The binder covers a surface of quinol monooxygenase from Nitrobacteraceae that runs from a helical stretch, across a loop, to a strand near the C-terminus. The binder is a nanobody of 121 residues, numbered sequentially along the chain rather than by an antibody scheme. All structures and binding outcomes here come from computation, and none has been measured.

Target sequence: MIYVVATLSVKPEARAELMEAAKACIAETRKEAGNIAYDLHESVTDPTRMVFVEQWENAEALVPHRTQEHMKTFGRVAVKCFSAPPKIEIITPADVVVR

Starting binder sequence: EVQLVESGGGLVQPGRSLTLSCAASGFTIEGQFMTWYRQAPGKQRELVAFILSDEGRYADSVKGRFTISRDNAKNSIYLQMNSLRPEDTALYYCAAAVSGLVEPTRNNVYWGQGTQVTVSS

Structure prediction before any mutation:
Amino acid sequence: MIYVVATLSVKPEARAELMEAAKACIAETRKEAGNIAYDLHESVTDPTRMVFVEQWENAEALVPHRTQEHMKTFGRVAVKCFSAPPKIEIITPADVVVR
Amino acid sequence: EVQLVESGGGLVQPGRSLTLSCAASGFTIEGQFMTWYRQAPGKQRELVAFILSDEGRYADSVKGRFTISRDNAKNSIYLQMNSLRPEDTALYYCAAAVSGLVEPTRNNVYWGQGTQVTVSS
Repeated sequence: MIYVVATLSVKPEARAELMEAAKACIAETRKEAGNIAYDLHESVTDPTRMVFVEQWENAEALVPHRTQEHMKTFGRVAVKCFSAPPKIEIITPADVVVR
Repeated sequence: EVQLVESGGGLVQPGRSLTLSCAASGFTIEGQFMTWYRQAPGKQRELVAFILSDEGRYADSVKGRFTISRDNAKNSIYLQMNSLRPEDTALYYCAAAVSGLVEPTRNNVYWGQGTQVTVSS
């Protein structure tokens, strides 16, 4: 099991457009084999900062994810909304304790 | 093995043009953010342009003068640099975050060796 944290830099005027496009991408990504969780979150202190927080069964599931049609559709909108390329962190946890 | 190889740099006069190329191997660029950075002597590395699909984005200092493009068949990206200025003098790097495509358990940003652009009279 892995986590992915994708930190986005979004132009202020493009926030609404990005969030609307993300809804379809989220819905379709949750149907992909190996996806456990996938959602977009806003920073409460920086209106230009948004973060995808994702869980996947393994890193191999990320390979087909990048070329899915819903990712291509989202990407065409998202790149126009970004002020910088996203920072993508793939995290292999040593341990996970749920309380 | 992932490699990014930049080419096309050189010494040019102000106002002239250059085209930089970045050839990728070991992964397919389709579906990836591909980025040009530059670093002038004694300065921090700065973003120049990035591309996903066929949509490019640019730093304010190069907007209207530089164009990023890609050719999936050649697995390459390009930077067309027009109206070059002395302040564009830098080592230009191609970069890609190839997480999950080649080594699924690794979180890597891959960099090329860079190609030097010098704009001088």

Each trial makes one or more replacements in the reference, which is the best design so far and initially the starting binder.

Trial 1 makes P104M in CDR3, where Pro104 only grazes target Ala59 and Ile90. Incorporating it is predicted to leave affinity about the same, and the reference stands. Met104 finds no steady partner on the target, so the longer side chain probably has little to contribute here.

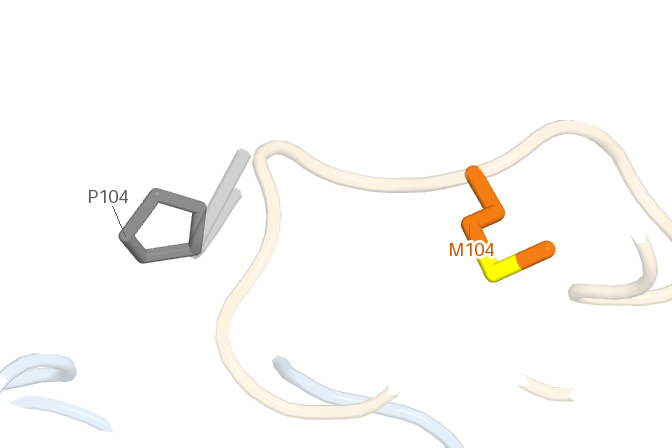
P104M, with the old binder laid onto the new pose, the old side chain gray and the new one orange; target residues, blue in close-ups, are too distant to be drawn here. Each close-up shows one of several predicted models, with close polar atoms joined by dashes; the text counts only contacts that most of the models share.

Trial 2 makes S53F in CDR2, where Ser53 has marginal contact with target Arg76. If it is introduced, binding is expected to improve, and the variant becomes the reference. Phe53 lies against target Met71, Lys72 and Gly75, while binder Asp54 gains a salt bridge with target Arg76. Glycine leaves open space on a helix face, and the ring plausibly fills it while helping to position the neighbouring aspartate.

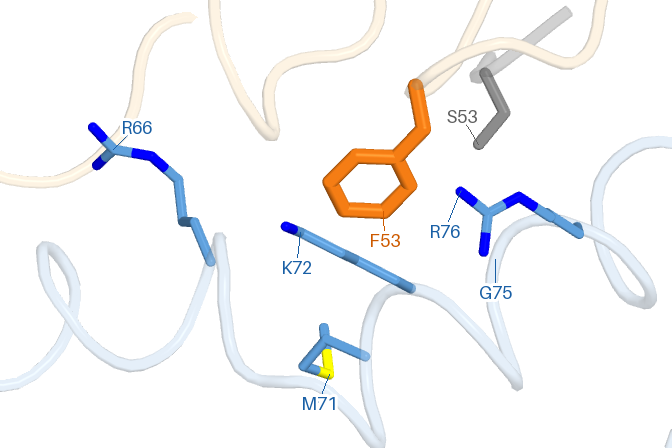
S53F with target Arg66, Met71, Lys72, Gly75 and Arg76.

Trial 3 makes F50S in CDR2, where Phe50 rests on the target loop at Phe82, Ser83, Ala84 and Pro85. Swapped into the reference, it severely impairs predicted binding and is dropped. The variant cannot be placed reliably on the target, so its contacts are unknown. A small polar serine probably cannot replace the broad nonpolar surface that the ring offers this loop.

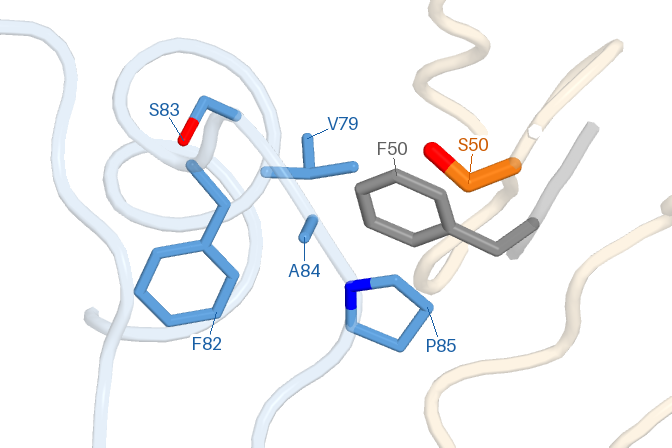
F50S with target Val79, Phe82, Ser83, Ala84 and Pro85.

Trial 4 makes G100S in CDR3, where Gly100 brushes target Ala59, Leu62 and Ile90. The variant is modelled to associate about as readily as the reference and is not kept. Ser100 makes only glancing contact with target Arg66 and Ile90, suggesting room for a small side chain but little reward.

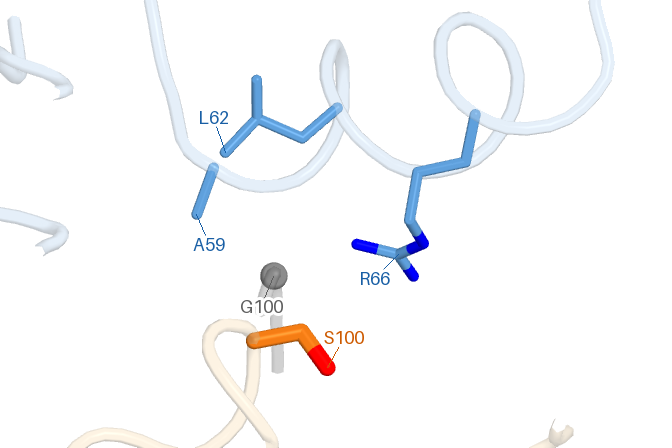
G100S with target Ala59, Leu62 and Arg66.

Trial 5 makes Q32E in CDR1, where Gln32 lies against target Arg66. This replacement is predicted to make the nanobody bind better and is carried forward. Glu32 keeps the packing and adds a salt bridge with that arginine, the likely source of the gain, since the side chain acquires a charge with little change of shape. Elsewhere, binder Asn108 gains a hydrogen bond to the backbone of target Ile88, and binder Ser99 loses its packing against target Ile90.

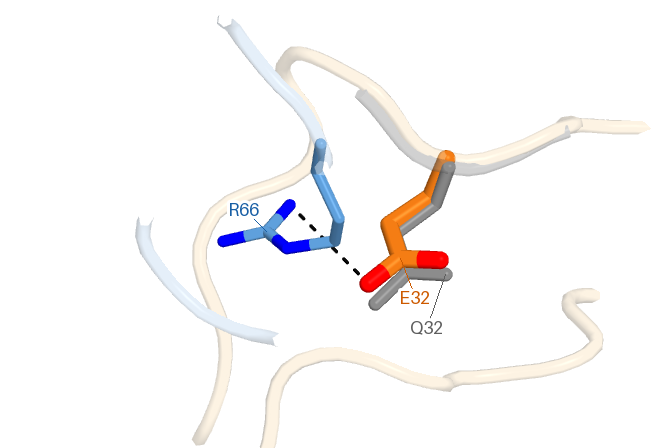
Q32E with target Arg66.

Trial 6 makes R57L+V102S. Arg57 in CDR2 touches target Val79, hydrogen-bonds to the backbone of target Phe82 and sits near the like charge of target Lys11; Val102 in CDR3 skims target Glu60 and Val63. Incorporating the pair is predicted to reduce affinity, so neither is kept. Leu57 meets target Ala84, and Ser102 has no stable contact. Binder Phe33 and Phe50 shift off target Phe82, picking up target Ile88 and Pro86 respectively, and Phe50 also leaves target Ala84. Losing the backbone hydrogen bond may unsettle this patch, although the two replacements are not tested separately.

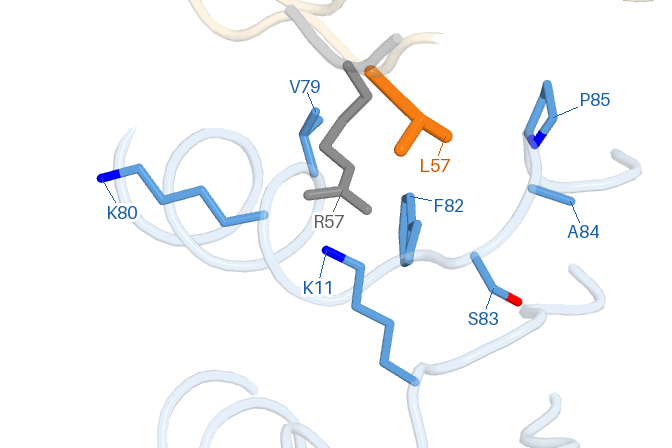
R57L with target Lys11, Val79, Phe82, Ala84 and their neighbours.

Trial 7 makes E30Y in CDR1. Glu30 forms a salt bridge with target Lys72, touches target Thr67 and has a backbone hydrogen bond to target Arg66. With tyrosine introduced, computed binding stays about the same, and the reference is unchanged. Tyr30 lies against target Thr67 and Lys72, and binder framework residue Leu47 gains contact with target Ala84. Either the new packing offsets the lost polar interactions, or they contribute little.

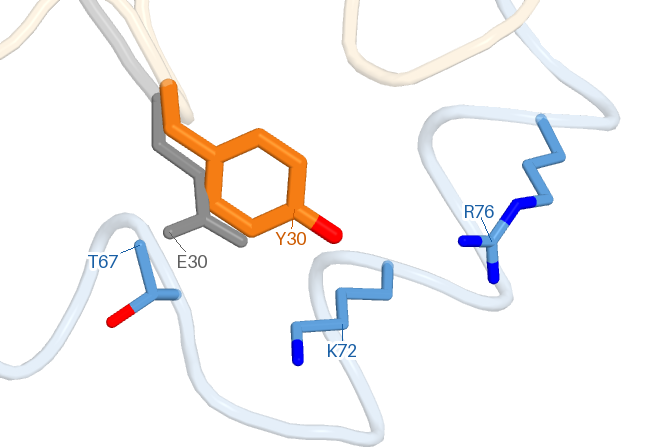
E30Y with target Thr67, Lys72 and Arg76.

Trial 8 makes R57K, replacing the arginine that touches target Val79 and bonds to the backbone of target Phe82. Swapped into the reference, it does not appreciably alter predicted binding and is set aside. Lys57 hydrogen-bonds to the backbones of target Lys80 and Phe82 but remains near target Lys11. It seems to offer much the same balance of useful hydrogen bonding and charge repulsion.

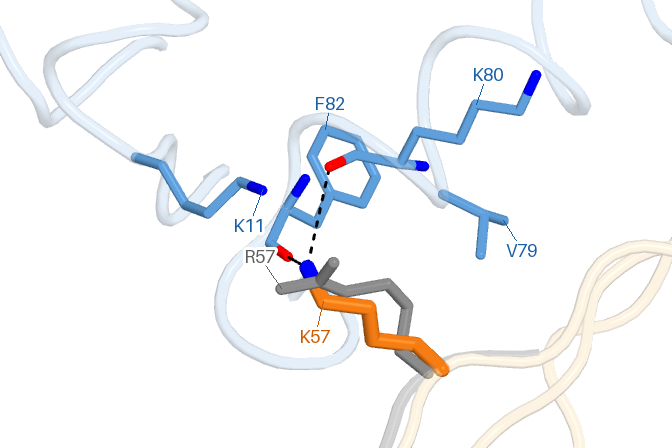
R57K with target Lys11, Val79, Lys80 and Phe82.

Trial 9 makes E32D, shortening the side chain that packs and pairs with target Arg66. The variant is expected to associate about as readily as the reference, so Glu32 stays. Asp32 preserves both the packing and the salt bridge, which suggests that charge matters more here than exact reach.

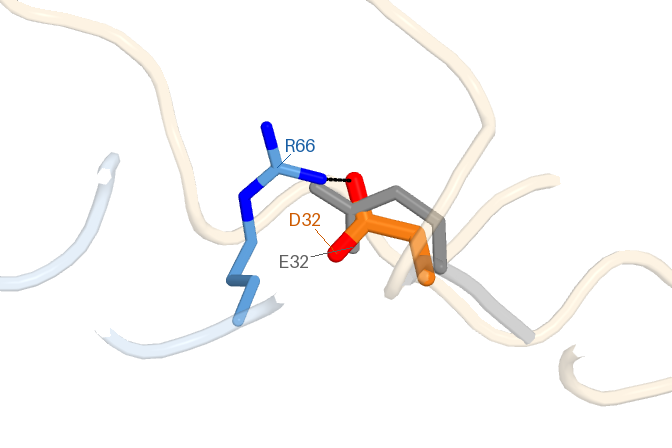
E32D with target Arg66.

Trial 10 makes D54P in CDR2, where Asp54 lies against target Arg76 and forms a salt bridge with it. The replacement is predicted to make the nanobody bind far worse and is discarded. Pro54 holds no lasting contact, and binder Glu55 also loses its packing against that arginine. Besides removing the charge, proline restricts the backbone and may distort the CDR2 turn.

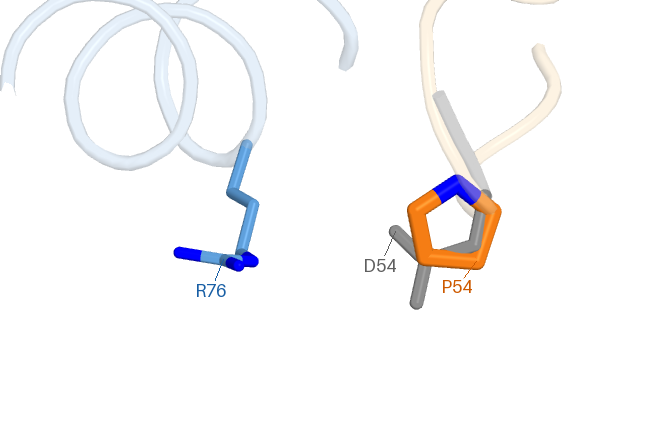
D54P with target Arg76.

Trial 11 makes E30H+V102W. Binder Glu30 contacts target Arg66, Thr67 and Lys72, while binder Val102 just reaches target Glu60 and Val63. Incorporating both is expected to reduce affinity, and the reference stands. His30 retains only the contact with target Thr67, Trp102 finds no steady partner, and binder Asn108 loses its hydrogen bond to target Ile88. The missing salt bridge to target Lys72 is unlikely to be the whole explanation, since E30Y also removes it, and either replacement could be responsible.

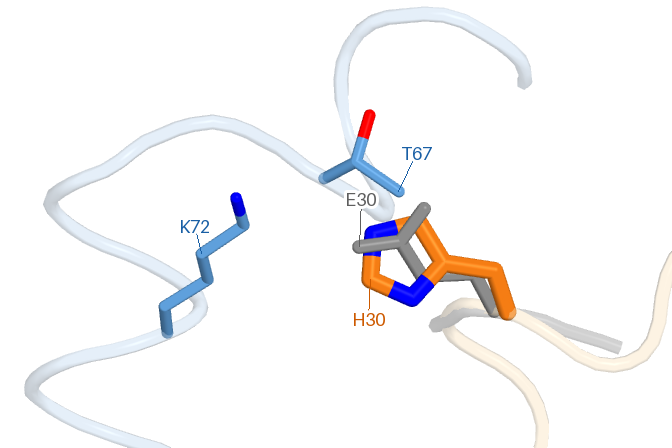
E30H with target Thr67 and Lys72.

Trial 12 makes R57N, again replacing the arginine that contacts target Val79 and Phe82 close to target Lys11. If asparagine is introduced, binding is predicted to improve, and this variant becomes the reference. Asn57 hydrogen-bonds to the backbones of target Val79 and Phe82. Its neutral amide probably helps by keeping the backbone bonding that leucine cannot supply, without the repulsion that arginine and lysine bring.

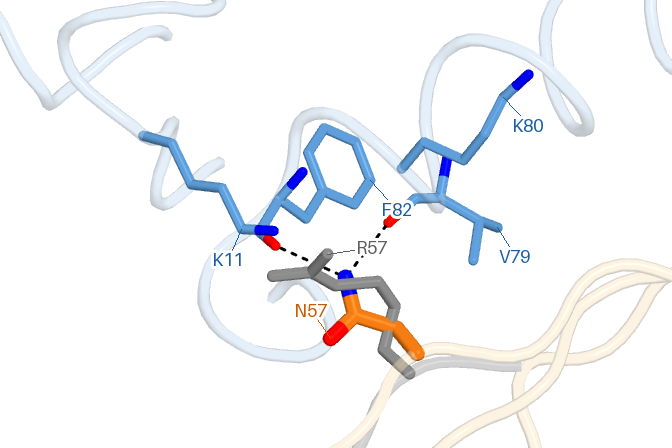
R57N with target Lys11, Val79, Lys80 and Phe82.

Trial 13 makes F53E+S99D. Binder Phe53 rests on target Met71 and Lys72, and Ser99 in CDR3 lightly touches target Leu62, Arg66, Ile88 and Ile90. Swapped into the reference, the pair impairs modelled binding and is dropped. Asp99 packs against target Arg66 and Ile90, with a salt bridge and a backbone hydrogen bond to the arginine. Glu53 keeps only target Lys72, and binder Asp54 loses its packing against target Arg76. Loss of the ring may outweigh the new contacts, but a cost from Asp99 cannot be excluded.

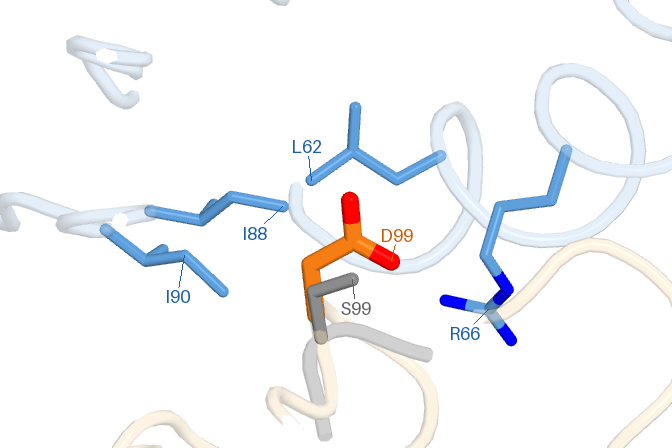
S99D with target Leu62, Arg66, Ile88 and Ile90.

Trial 14 makes D54I, replacing the aspartate paired with target Arg76. The variant is computed to associate less readily than the reference and is not kept. Ile54 hardly reaches the arginine, and binder Phe50, Leu52 and Asn108 lose their contacts with target Ser83, Gly75 and Ile88 respectively. Both isoleucine and proline remove the salt bridge, which points to that charge pair as important.

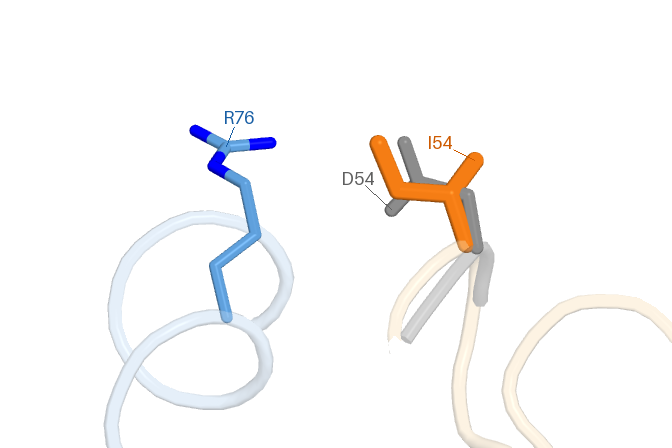
D54I with target Arg76.

Trial 15 makes F33I in CDR1, where Phe33 sits against target Phe82 and Pro86. The nanobody is predicted to bind much as before, so the reference is retained. Ile33 keeps only target Pro86, and binder Phe50 loses contact with target Ser83. A smaller hydrophobic residue seems tolerable, though the contacts do not explain why these losses cost so little.

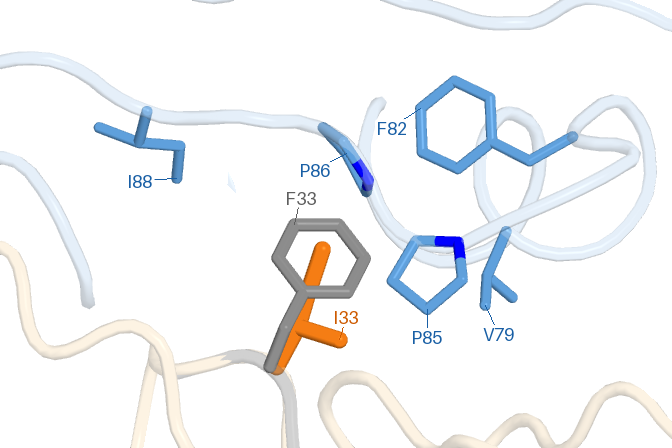
F33I with target Val79, Phe82, Pro85, Pro86 and Ile88.

Trial 16 makes F33W+S99T. Binder Phe33 contacts target Phe82 and Pro86, while binder Ser99 only grazes target Leu62, Arg66, Ile88 and Ile90. Incorporating the pair is predicted to boost affinity, and both are carried forward. Trp33 keeps the old contacts and adds target Val79, which binder Leu52 gives up, and Thr99 settles against target Ile88 and Ile90. The larger ring and the extra methyl group could each improve nonpolar packing, so neither can be credited alone.

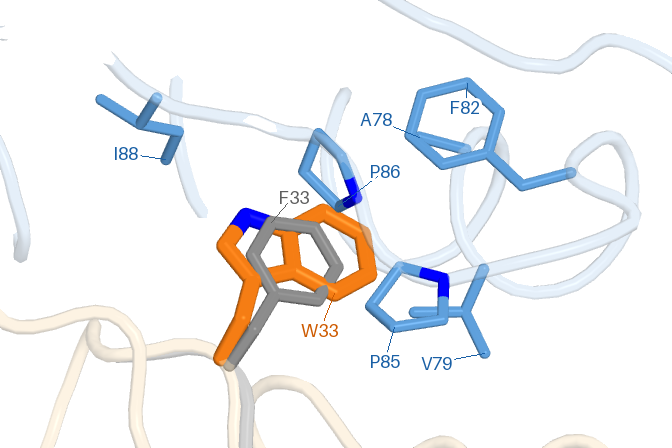
F33W with target Ala78, Val79, Phe82, Pro85, Pro86 and Ile88.

Trial 17 makes F53Y, adding a hydroxyl to the ring that lies on target Met71 and Lys72. If it is introduced, binding is expected to stay about the same, and Phe53 remains. Tyr53 keeps both contacts, touches target Gly75 and hydrogen-bonds to the backbone of target Arg66, while binder Trp33 gains target Pro85. The shared ring probably does most of the work, with the new hydrogen bond perhaps only repaying the cost of taking the hydroxyl out of water.

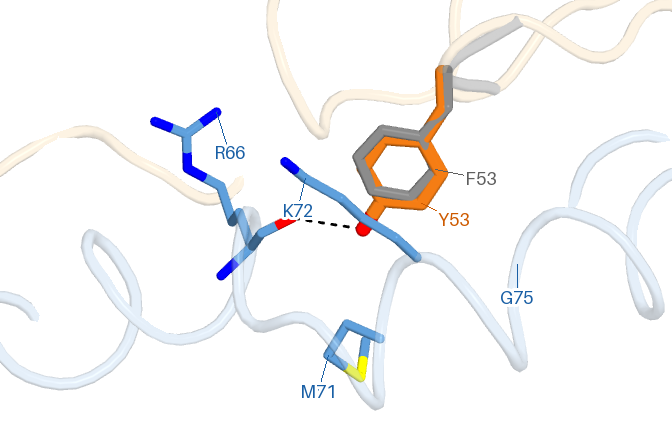
F53Y with target Arg66, Met71, Lys72 and Gly75.

The best design overall is the reference from trial 16, which carries Q32E+F33W+S53F+R57N+S99T. It is predicted to bind far better than the starting binder, and its interface is modelled with confidence.

Final binder sequence: EVQLVESGGGLVQPGRSLTLSCAASGFTIEGEWMTWYRQAPGKQRELVAFILFDEGNYADSVKGRFTISRDNAKNSIYLQMNSLRPEDTALYYCAAAVTGLVEPTRNNVYWGQGTQVTVSS

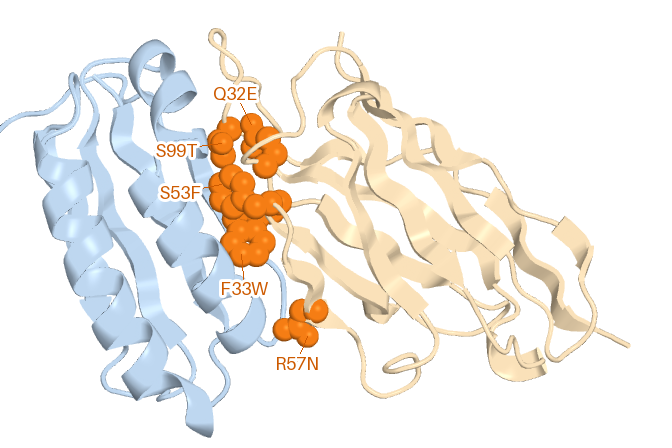
The whole final complex, with the target pale blue, the binder pale orange and the side chains that differ from the start shown as orange spheres.

Against this target, the predictions favor nonpolar packing supported by well-placed acidic residues. Binder Phe50 covers the target loop from Phe82 to Pro85, and an aromatic ring at binder position 53, either phenylalanine or tyrosine, suits the target helix at Met71 and Lys72. Binder position 33 accepts hydrophobic side chains of different sizes. The preferred combination is tryptophan there, against target Val79, Phe82 and Pro86, together with binder Thr99 against target Ile88 and Ile90.

Among polar contacts, the predictions favor glutamate or aspartate at binder position 32 for target Arg66, and aspartate at position 54 for target Arg76. Binder position 57 does best with a neutral hydrogen-bond donor, asparagine, which reaches the target backbone without placing a positive charge near target Lys11. The single replacements at binder positions 30, 100 and 104 make little predicted difference.

The changes to avoid most are serine at binder position 50 and proline at 54, and isoleucine at 54 is also unfavorable. The predictions likewise disfavor R57L+V102S, E30H+V102W and F53E+S99D as pairs. The last of these cautions against giving up aromatic packing in one place while adding a salt bridge in another.